# Nanobody design against a DUF5615 domain-containing protein from Nitrosopumilales

Target sequence: MSDIEFLIDENILGLDRFLDGYEIKYRKIGDPDCPKRGSKDPEVAKFAQKNKLVVLTNDDKLTKQCDLLDVEYLFMDLRDFAKKVNEYSKSH

Starting nanobody, numbered sequentially along the chain: EVQLVESGGGLVQTGDSLRLSCAASGSTFTINSMAWFRQAPGKQRELVARVGQGGITVYADFAKVRFTISRDTAKQTVYLQMSSLRPEDTAVYYCAVRVLLRDYWGQGTQVTVSS

Predicted starting complex, target first:
């Protein structure tokens, strides 16, 4: 199997700087060979399927399209972070 | 190393129901999809149903009405509820999971449906 390559979803583009530190292979929404910013979720998921990319996203709608096409993804669930914020705020 | 343990197969009569289970262990990453495939004698292995990480299900045409796939994320277990079984459902049923673009397969469990 070739090295795993990721596709960074438009909503978390800033992740690229942190991935560079680990020498992780990735593409991003908006890159010349990738769907442009604002592309619809089905188009993004189809692109990832065709290119065998693992999608990195915090977008629930995109994950549903990935499920339908059997595209692997890693989901950053902002609700988990929001729970931490709520707990902190109530401790004061 | 992902390990899969299937159970629930057996010999049943036409019209019966049967529930297959498959427990996955040994994965350090989230399991992307969990699926059931089947292979009848002399036929190619075919998808029965798949459930993704987010719970979206996909069924083969023959399974849409009579079979239901589900997963229990806490137990890392996938189930196949089969209803109104017919002799043509006779096959070895395989559990499959995908983690980091790799597919892992169970040993299979025999389902035999008699007239």
């Amino acid at each position: 199997m070739s090295d795993i390559e990721f596709l960074i979803d438009e909503n978390i583009l800033g992740l690229d700087r942190f991935l560079d530190g680990y020498e992780i292979k990735y593409r991003k929404i908006g890159d010349p060979d990738c769907p442009k910013r604002g592309s619809k979720d089905p188009e993004v998921a189809k692109f990832a399927q065709k290119n065998k990319l693992v999608v990195l996203t915090n977008d629930d709608k995109l994950t549903k399209q990935c499920d339908l096409l059997d595209v692997e993804y890693l989901f950053m669930d902002l609700r988990d972070f929001a729970k931490k914020v709520n707990e902190y705020s109530k401790s004061h | 190393e992902v390990q899969l343990v299937e159970s629930g197969g057996g010999l049943v009569q036409t019209g019966d129901s049967l529930r297959l289970s498959c427990a996955a262990s040994g994965s350090t990453f989230t399991i992307n999809s969990m699926a059931w495939f089947r292979q009848a004698p002399g036929k190619q292995r075919e998808l029965v149903a798949r459930v993704g990480q987010g719970g979206i299900t996909v069924y083969a045409d023959f399974a849409k009405v009579r079979f239901t796939i589900s997963r229990d994320t806490a137990k890392q277990t996938v189930y196949l509820q089969m209803s109104s079984l017919r002799p043509e459902d006779t096959a070895v049923y395989y559990c499959a999971v995908r983690v980091l673009l790799r597919d892992y397969w169970g040993q299979g469990t025999q389902v035999t449906v008699s007239s």

All structures and effects described here were predicted, and none rests on measured binding data.

## Variant 1

The starting binder, the initial parent sequence, had two CDR2 changes: glycine 55 to tyrosine and isoleucine 56 to proline. Gly55 had grazed target Asp67, and Ile56 had rested against the target's helical Lys64, Asp67 and Leu68. Under these changes, predicted binding was far worse, and both were dropped. No reliable docked structure emerged. A bulky ring and a rigid proline may have distorted the loop.

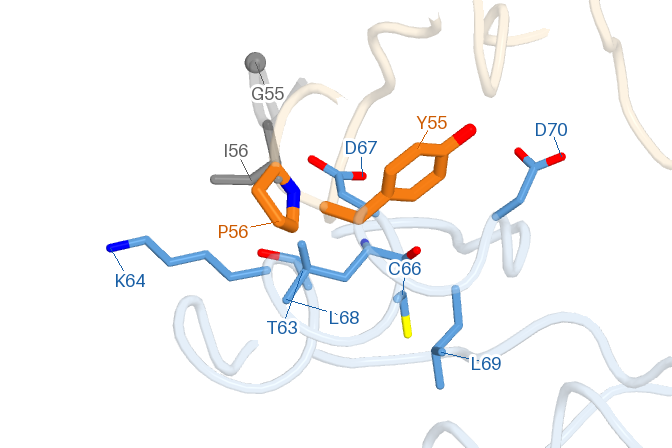
Glycine 55 to tyrosine and isoleucine 56 to proline, overlaid on the parent's pose, with old side chains gray, new ones orange and target residues, including Lys64, Asp67 and Leu68, blue. Throughout, dashed lines are the polar contacts of just the one model drawn; the text goes by what most predictions agree on, which may be fewer bonds.

## Variant 2

CDR2 was changed from glutamine 53 to leucine and glycine 54 to serine. Both old residues had hydrogen-bonded to target Asp67 and Tyr73, and Gln53 had also leaned on Tyr73. The pair improved predicted binding and was carried forward. Leu53 kept a backbone bond to Asp67. Ser54 touched target Lys64 and bonded to Asp67 through both backbone and hydroxyl, while binder Asn32 gained a bond to Tyr73. The hydroxyl plausibly helped, since it suits a carboxylate partner.

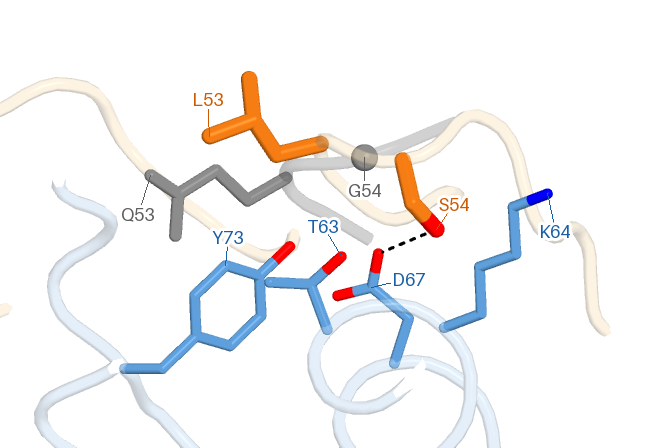
Glutamine 53 to leucine and glycine 54 to serine, beside target Thr63, Lys64, Asp67 and Tyr73.

## Variant 3

The changes were isoleucine 56 to valine and, in CDR3, valine 99 to arginine. Ile56 had covered target Lys64, Asp67 and Leu68, whereas Val99 had only brushed Glu72. Versus the parent sequence, this variant was predicted to bind better, and replaced it. Both positions kept their contacts, and binder Arg98 gained a bond to the target's Asp70 backbone. Extra positive charge may have suited this acidic loop, though neither change was tested alone.

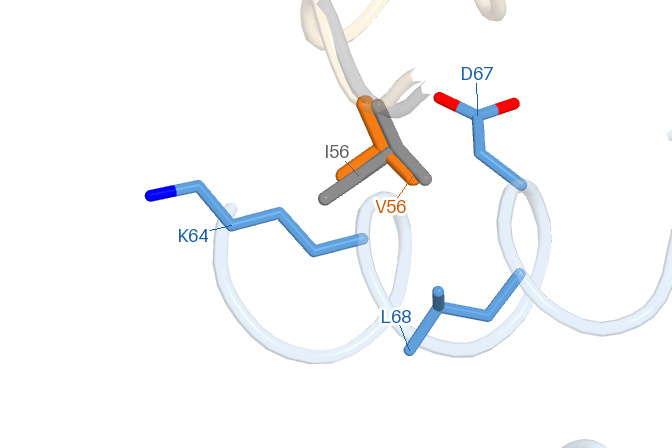
Isoleucine 56 to valine, with target Lys64, Asp67 and Leu68.

## Variant 4

This variant combined arginine 50 to glycine (CDR2) with leucine 100 to proline (CDR3). Arg50 had formed a salt bridge with target Asp70 and bonded to the Asp67 and Leu68 backbones. Leu100 had touched target Ile4 and made a backbone bond to Glu72. Predicted binding deteriorated sharply, so the parent stayed. The complex could not be modelled with confidence. Glycine has no charge and proline no backbone NH, so two anchors were probably compromised together.

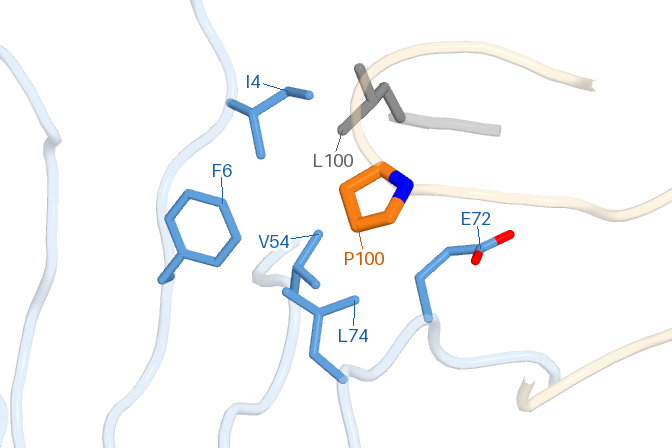
Leucine 100 to proline, near target Ile4, Phe6, Val54 and Glu72.

## Variant 5

Two aromatic rings were introduced: arginine 50 to tyrosine and leucine 53 to tyrosine. Arg50 had paired with target Asp70, and the Leu53 backbone with Asp67. Predicted affinity was greatly lowered, and neither change was kept. Tyr50 bonded to the Asp67 backbone and Tyr53 reached target Phe75, but Asp70 lost the Arg50 salt bridge and its hydrogen bonds from binder Ser33 and Arg98. A neutral ring likely could not replace the charge.

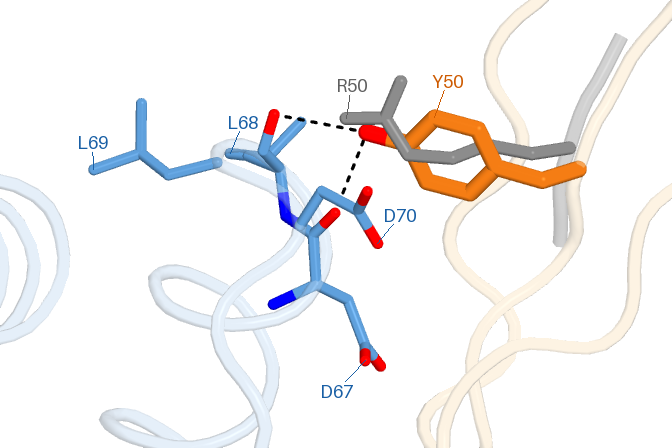
Arginine 50 to tyrosine, facing target Asp67, Leu68 and Asp70.

## Variant 6

Here the changes were glycine 52 to serine and arginine 99 to tyrosine, at residues that had skimmed target Asp67 and Glu72, respectively. Under this pair, modelled binding was much worse, and the parent was retained. Ser52 bonded to Asp67, and Tyr99 stayed peripheral. However, binder Arg50 lost both bonds to the target backbone, and Ser33 its bond to Asp70. The added side chain at 52 may have crowded Arg50.

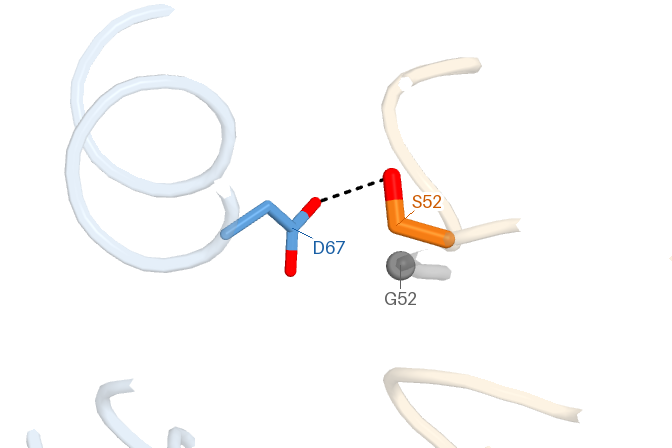
Glycine 52 to serine, next to target Asp67.

## Variant 7

The binder was changed from leucine 53 to asparagine and serine 54 to leucine. Both old residues had bonded to target Asp67, and Ser54 had also contacted Lys64 and Tyr73. The changes markedly weakened predicted binding and were discarded. Asn53 made a backbone bond to Tyr73 and Leu54 touched target Asp60, but neither held Asp67. Leucine was probably too large and nonpolar for the serine's niche.

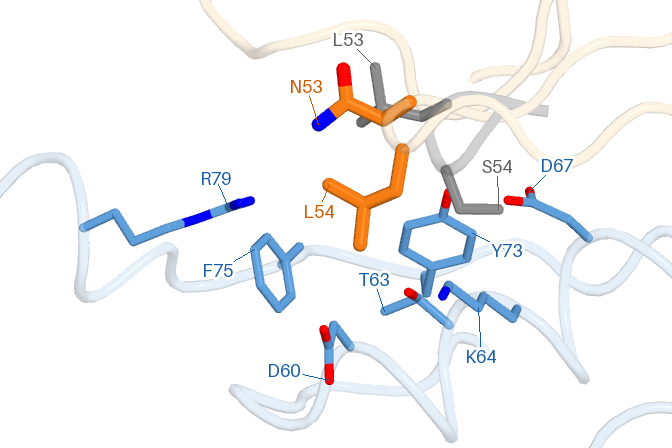
Leucine 53 to asparagine and serine 54 to leucine, with target Asp60, Lys64, Asp67 and Tyr73.

## Variant 8

Two hydroxyls were added: leucine 53 to serine and valine 56 to threonine. The Leu53 backbone had bonded to target Asp67, and Val56 had lain against Lys64, Asp67 and Leu68. Versus the parent, which was kept, the variant was predicted to bind about equally well. Ser53 bonded to target Tyr73 instead, and Thr56 retained Asp67 and Leu68. Threonine's valine-like shape and the new bond may have offset the lost contacts.

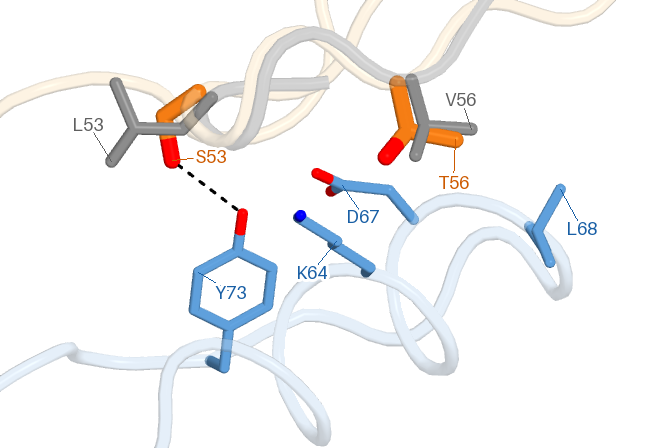
Leucine 53 to serine and valine 56 to threonine, beside target Lys64, Asp67, Leu68 and Tyr73.

## Variant 9

This variant carried leucine 53 to arginine and serine 54 to asparagine, replacing two residues that had bonded to target Asp67. Predicted binding deteriorated, and the parent stood. Arg53 formed a salt bridge with target Asp60 but sat near the like-charged Arg79. Asn54 bonded to target Thr63 rather than Asp67. Repulsion and the loss of the serine's bonds may have outweighed the new pairing.

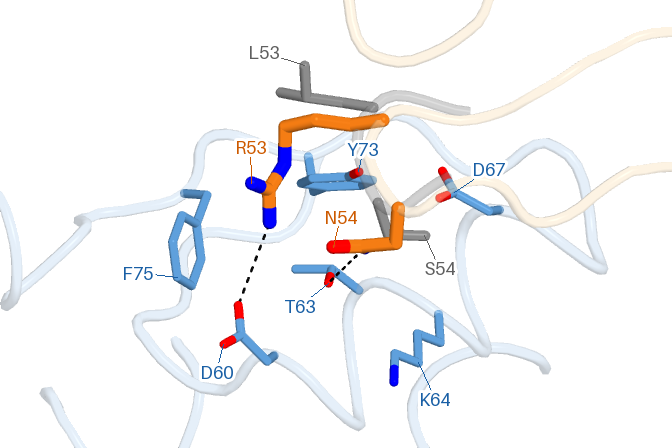
Leucine 53 to arginine and serine 54 to asparagine, with target Asp60, Thr63, Asp67 and Phe75.

## Variant 10

The changes were asparagine 32 to aspartate (CDR1) and arginine 98 to isoleucine (CDR3). Asn32 had bonded to the target's Tyr73 backbone, and Arg98 had formed a salt bridge with Asp70. Computed affinity fell steeply, and both were rejected. Asp32 kept its contacts, but Ile98 found no lasting partner, and the binder shifted. Adding negative charge while removing positive charge probably suited this acidic surface poorly.

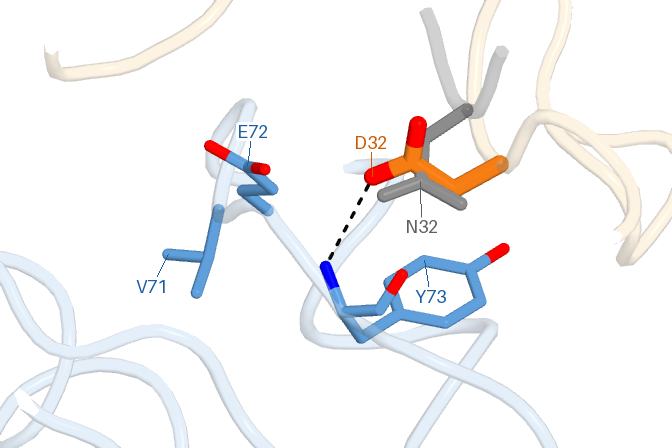
Asparagine 32 to aspartate, beside target Val71, Glu72 and Tyr73.

## Variant 11

This variant paired asparagine 32 to serine with valine 58 to isoleucine (CDR2). Asn32 had engaged target Tyr73, while Val58 had scarcely reached Leu68. Under these changes, predicted binding was better, and the variant became the parent. Ser32 preserved the Tyr73 contacts, and Ile58 made no persistent contact. Binder Leu53 gained a backbone bond to Tyr73 and Leu100 reached target Phe6, although Asp70 lost two hydrogen bonds. The smaller serine may have let the loops settle differently.

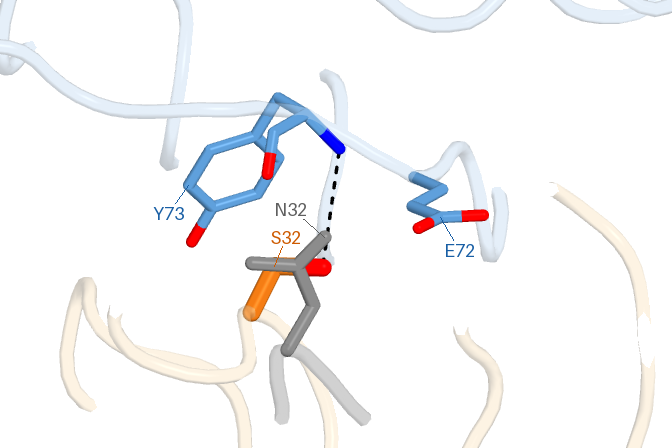
Asparagine 32 to serine, beside target Glu72 and Tyr73.

## Variant 12

The binder was changed from arginine 50 to lysine and leucine 100 to valine. Arg50 had held target Asp67, Leu68 and Asp70, and Leu100 had nestled against Ile4 and Phe6. The pair severely weakened predicted binding and was dropped. Lys50 kept the Asp70 salt bridge but not the bonds to the target backbone. Val100 touched target Val54 instead of Ile4 and Phe6. Arginine's multiple hydrogen-bond donors and leucine's reach may both have mattered.

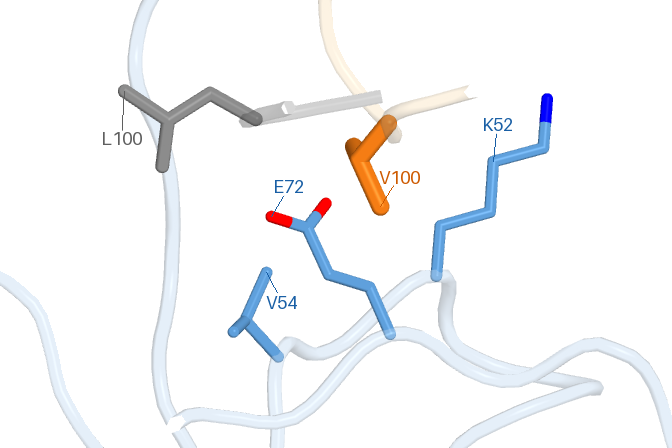
Leucine 100 to valine, with the parent overlaid on the new pose, near target Lys52, Val54 and Glu72.

## Variant 13

The changes were phenylalanine 29 to glutamine (CDR1) and arginine 98 to glycine. Phe29 had rested on target Leu74, and Arg98 had paired with Asp70. Versus the parent, which remained, the variant was predicted to bind far worse. The binder moved, leaving Gln29 just grazing target Phe75 and Gly98 grazing Glu72. Losing a hydrophobic contact and a salt bridge together likely loosened it.

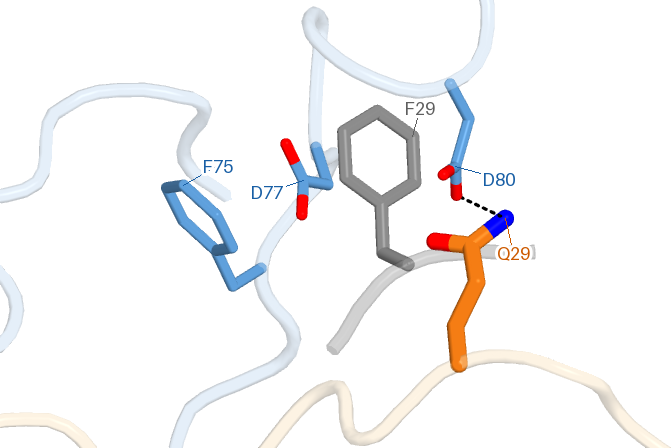
Phenylalanine 29 to glutamine, with the parent overlaid on the new pose, near target Phe75, Asp77 and Asp80.

## Variant 14

Two side chains were shortened: leucine 53 to valine and valine 56 to alanine. Leu53 had contacted target Asp67 and Tyr73, and Val56 had spanned Lys64, Asp67 and Leu68. Modelled binding deteriorated, so neither was adopted. Val53 kept its contacts, but Ala56 reached only Leu68, and binder Ser32 lost its bond to Tyr73. Alanine was probably too small to cover the helix.

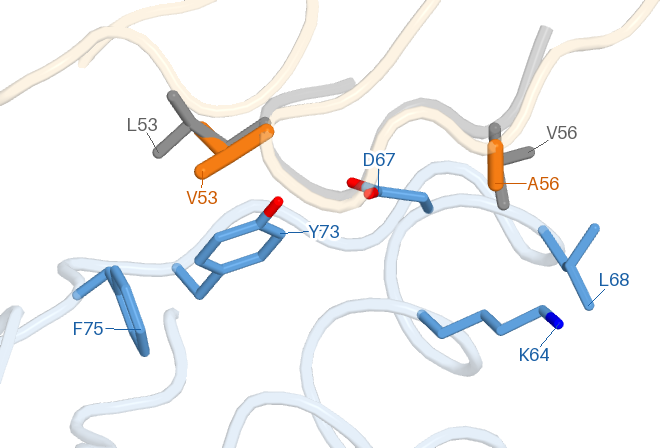
Leucine 53 to valine and valine 56 to alanine, with target Lys64, Asp67, Leu68 and Tyr73.

## Variant 15

This variant combined phenylalanine 29 to tryptophan with arginine 98 to methionine, at residues that had contacted target Leu74 and Asp70, respectively. Predicted affinity was lowered, and the parent was unchanged. Met98 had no stable contact, and binder Leu100 left target Ile4 and Phe6. Trp29 reached both Leu74 and Phe75, and binder Arg99 formed a salt bridge with target Glu72, which may have cushioned the loss of Arg98.

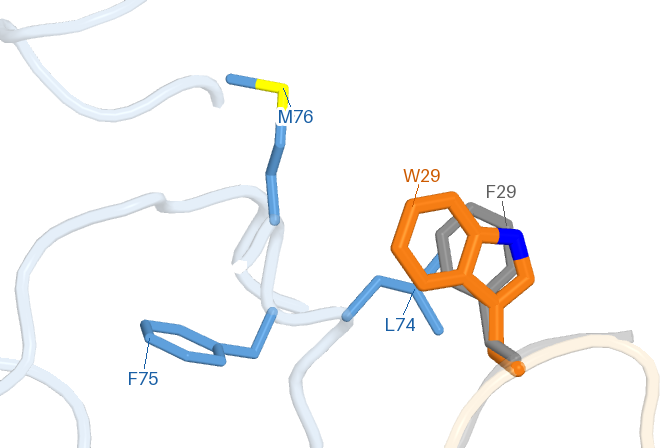
Phenylalanine 29 to tryptophan, against target Leu74, Phe75 and Met76.

## Variant 16

The changes were arginine 50 to proline and, in CDR3, leucine 101 to glutamate. Arg50 had paired with target Asp70. Leu101 had lain among target Ile4, Lys52 and Val54, with a backbone bond to Glu72. Under these changes, predicted binding was far worse, and both were abandoned. Pro50 made no lasting contact, and Glu101 had only a salt bridge with Lys52. That pairing apparently could not repay the lost contacts.

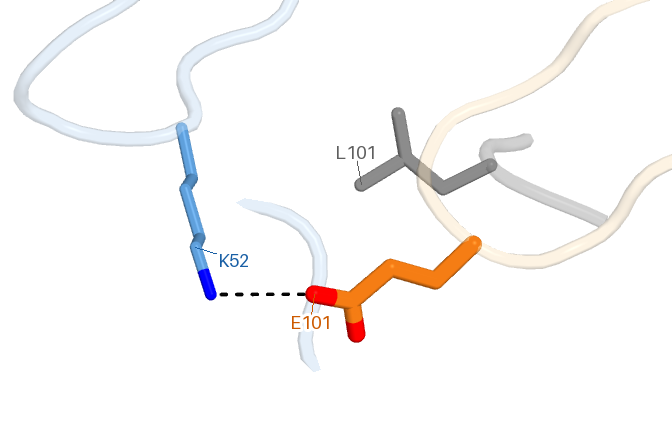
Leucine 101 to glutamate, with the parent overlaid on the new pose, beside target Lys52.

## Variant 17

The binder was changed from leucine 53 to glutamine, the starting residue, and leucine 100 to phenylalanine. Leu53 had contacted target Asp67 and Tyr73, and Leu100 had touched Ile4 and Phe6. The pair greatly weakened predicted binding and was not kept. Gln53 bonded to the Tyr73 backbone, while binder Ser32 lost Tyr73 and Phe29 lost Leu74. Phe100 kept Ile4 but not Phe6. Glutamine may have displaced CDR1, though the contacts do not fully explain so large a drop.

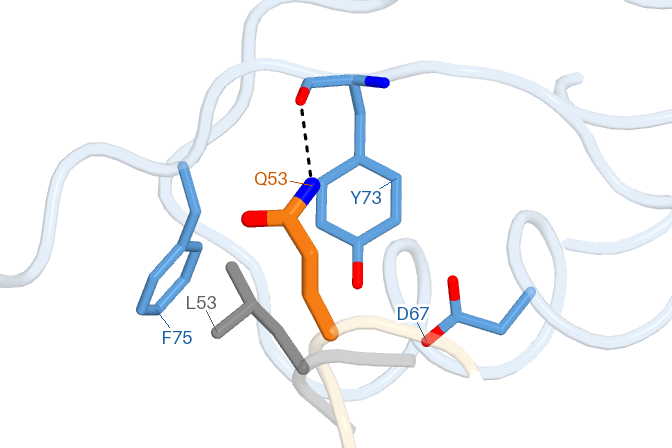
Leucine 53 to glutamine, with target Asp67, Tyr73 and Phe75.

## The best design

Variant 11 was the best overall, with a confidently modelled interface and far better predicted binding than the start. It carried asparagine 32 to serine, glutamine 53 to leucine, glycine 54 to serine, isoleucine 56 to valine, valine 58 to isoleucine and valine 99 to arginine.

Final sequence: EVQLVESGGGLVQTGDSLRLSCAASGSTFTISSMAWFRQAPGKQRELVARVGLSGVTIYADFAKVRFTISRDTAKQTVYLQMSSLRPEDTAVYYCAVRRLLRDYWGQGTQVTVSS

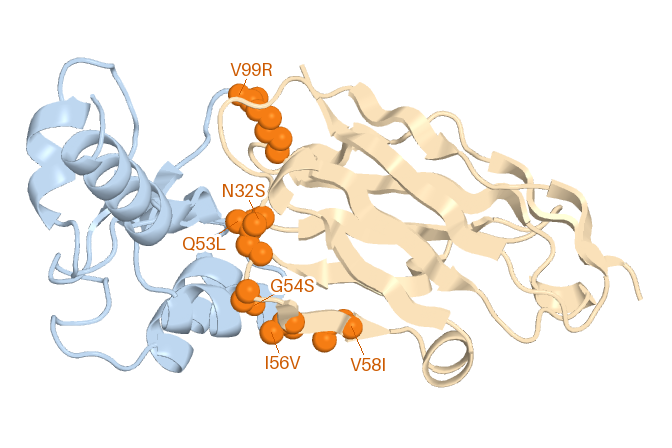
The whole final complex, with the target pale blue, the binder pale orange and side chains that differ from the start as orange spheres.

## What the target wants from a binder

Changes came in pairs, so preferences at single positions are inferences.

Around target Asp70, the predictions favored arginine at binder positions 50 and 98. Every variant replacing either fared worse, even with lysine at 50.

Along the target helix, they favored a small hydroxyl, Ser54, for Asp67, and a compact branched side chain, Val56, over Lys64 and Leu68. Position 53 bonded largely through its backbone. Leucine was preferred there, although serine was tolerated alongside Thr56.

On the target's strands, they favored a small polar Ser32 at Tyr73 and an aromatic Phe29 on Leu74. Binder Leu100 and Leu101 covered the hydrophobic patch of target Ile4, Phe6 and Val54 while their backbones bonded to Glu72.

The predictions argued against prolines at contact positions, side chains at binder glycines 52 and 55, larger residues at 54, resizing Leu100, and acidic residues at 32 or 101. A new salt bridge at the rim never made up for lost contacts at the center.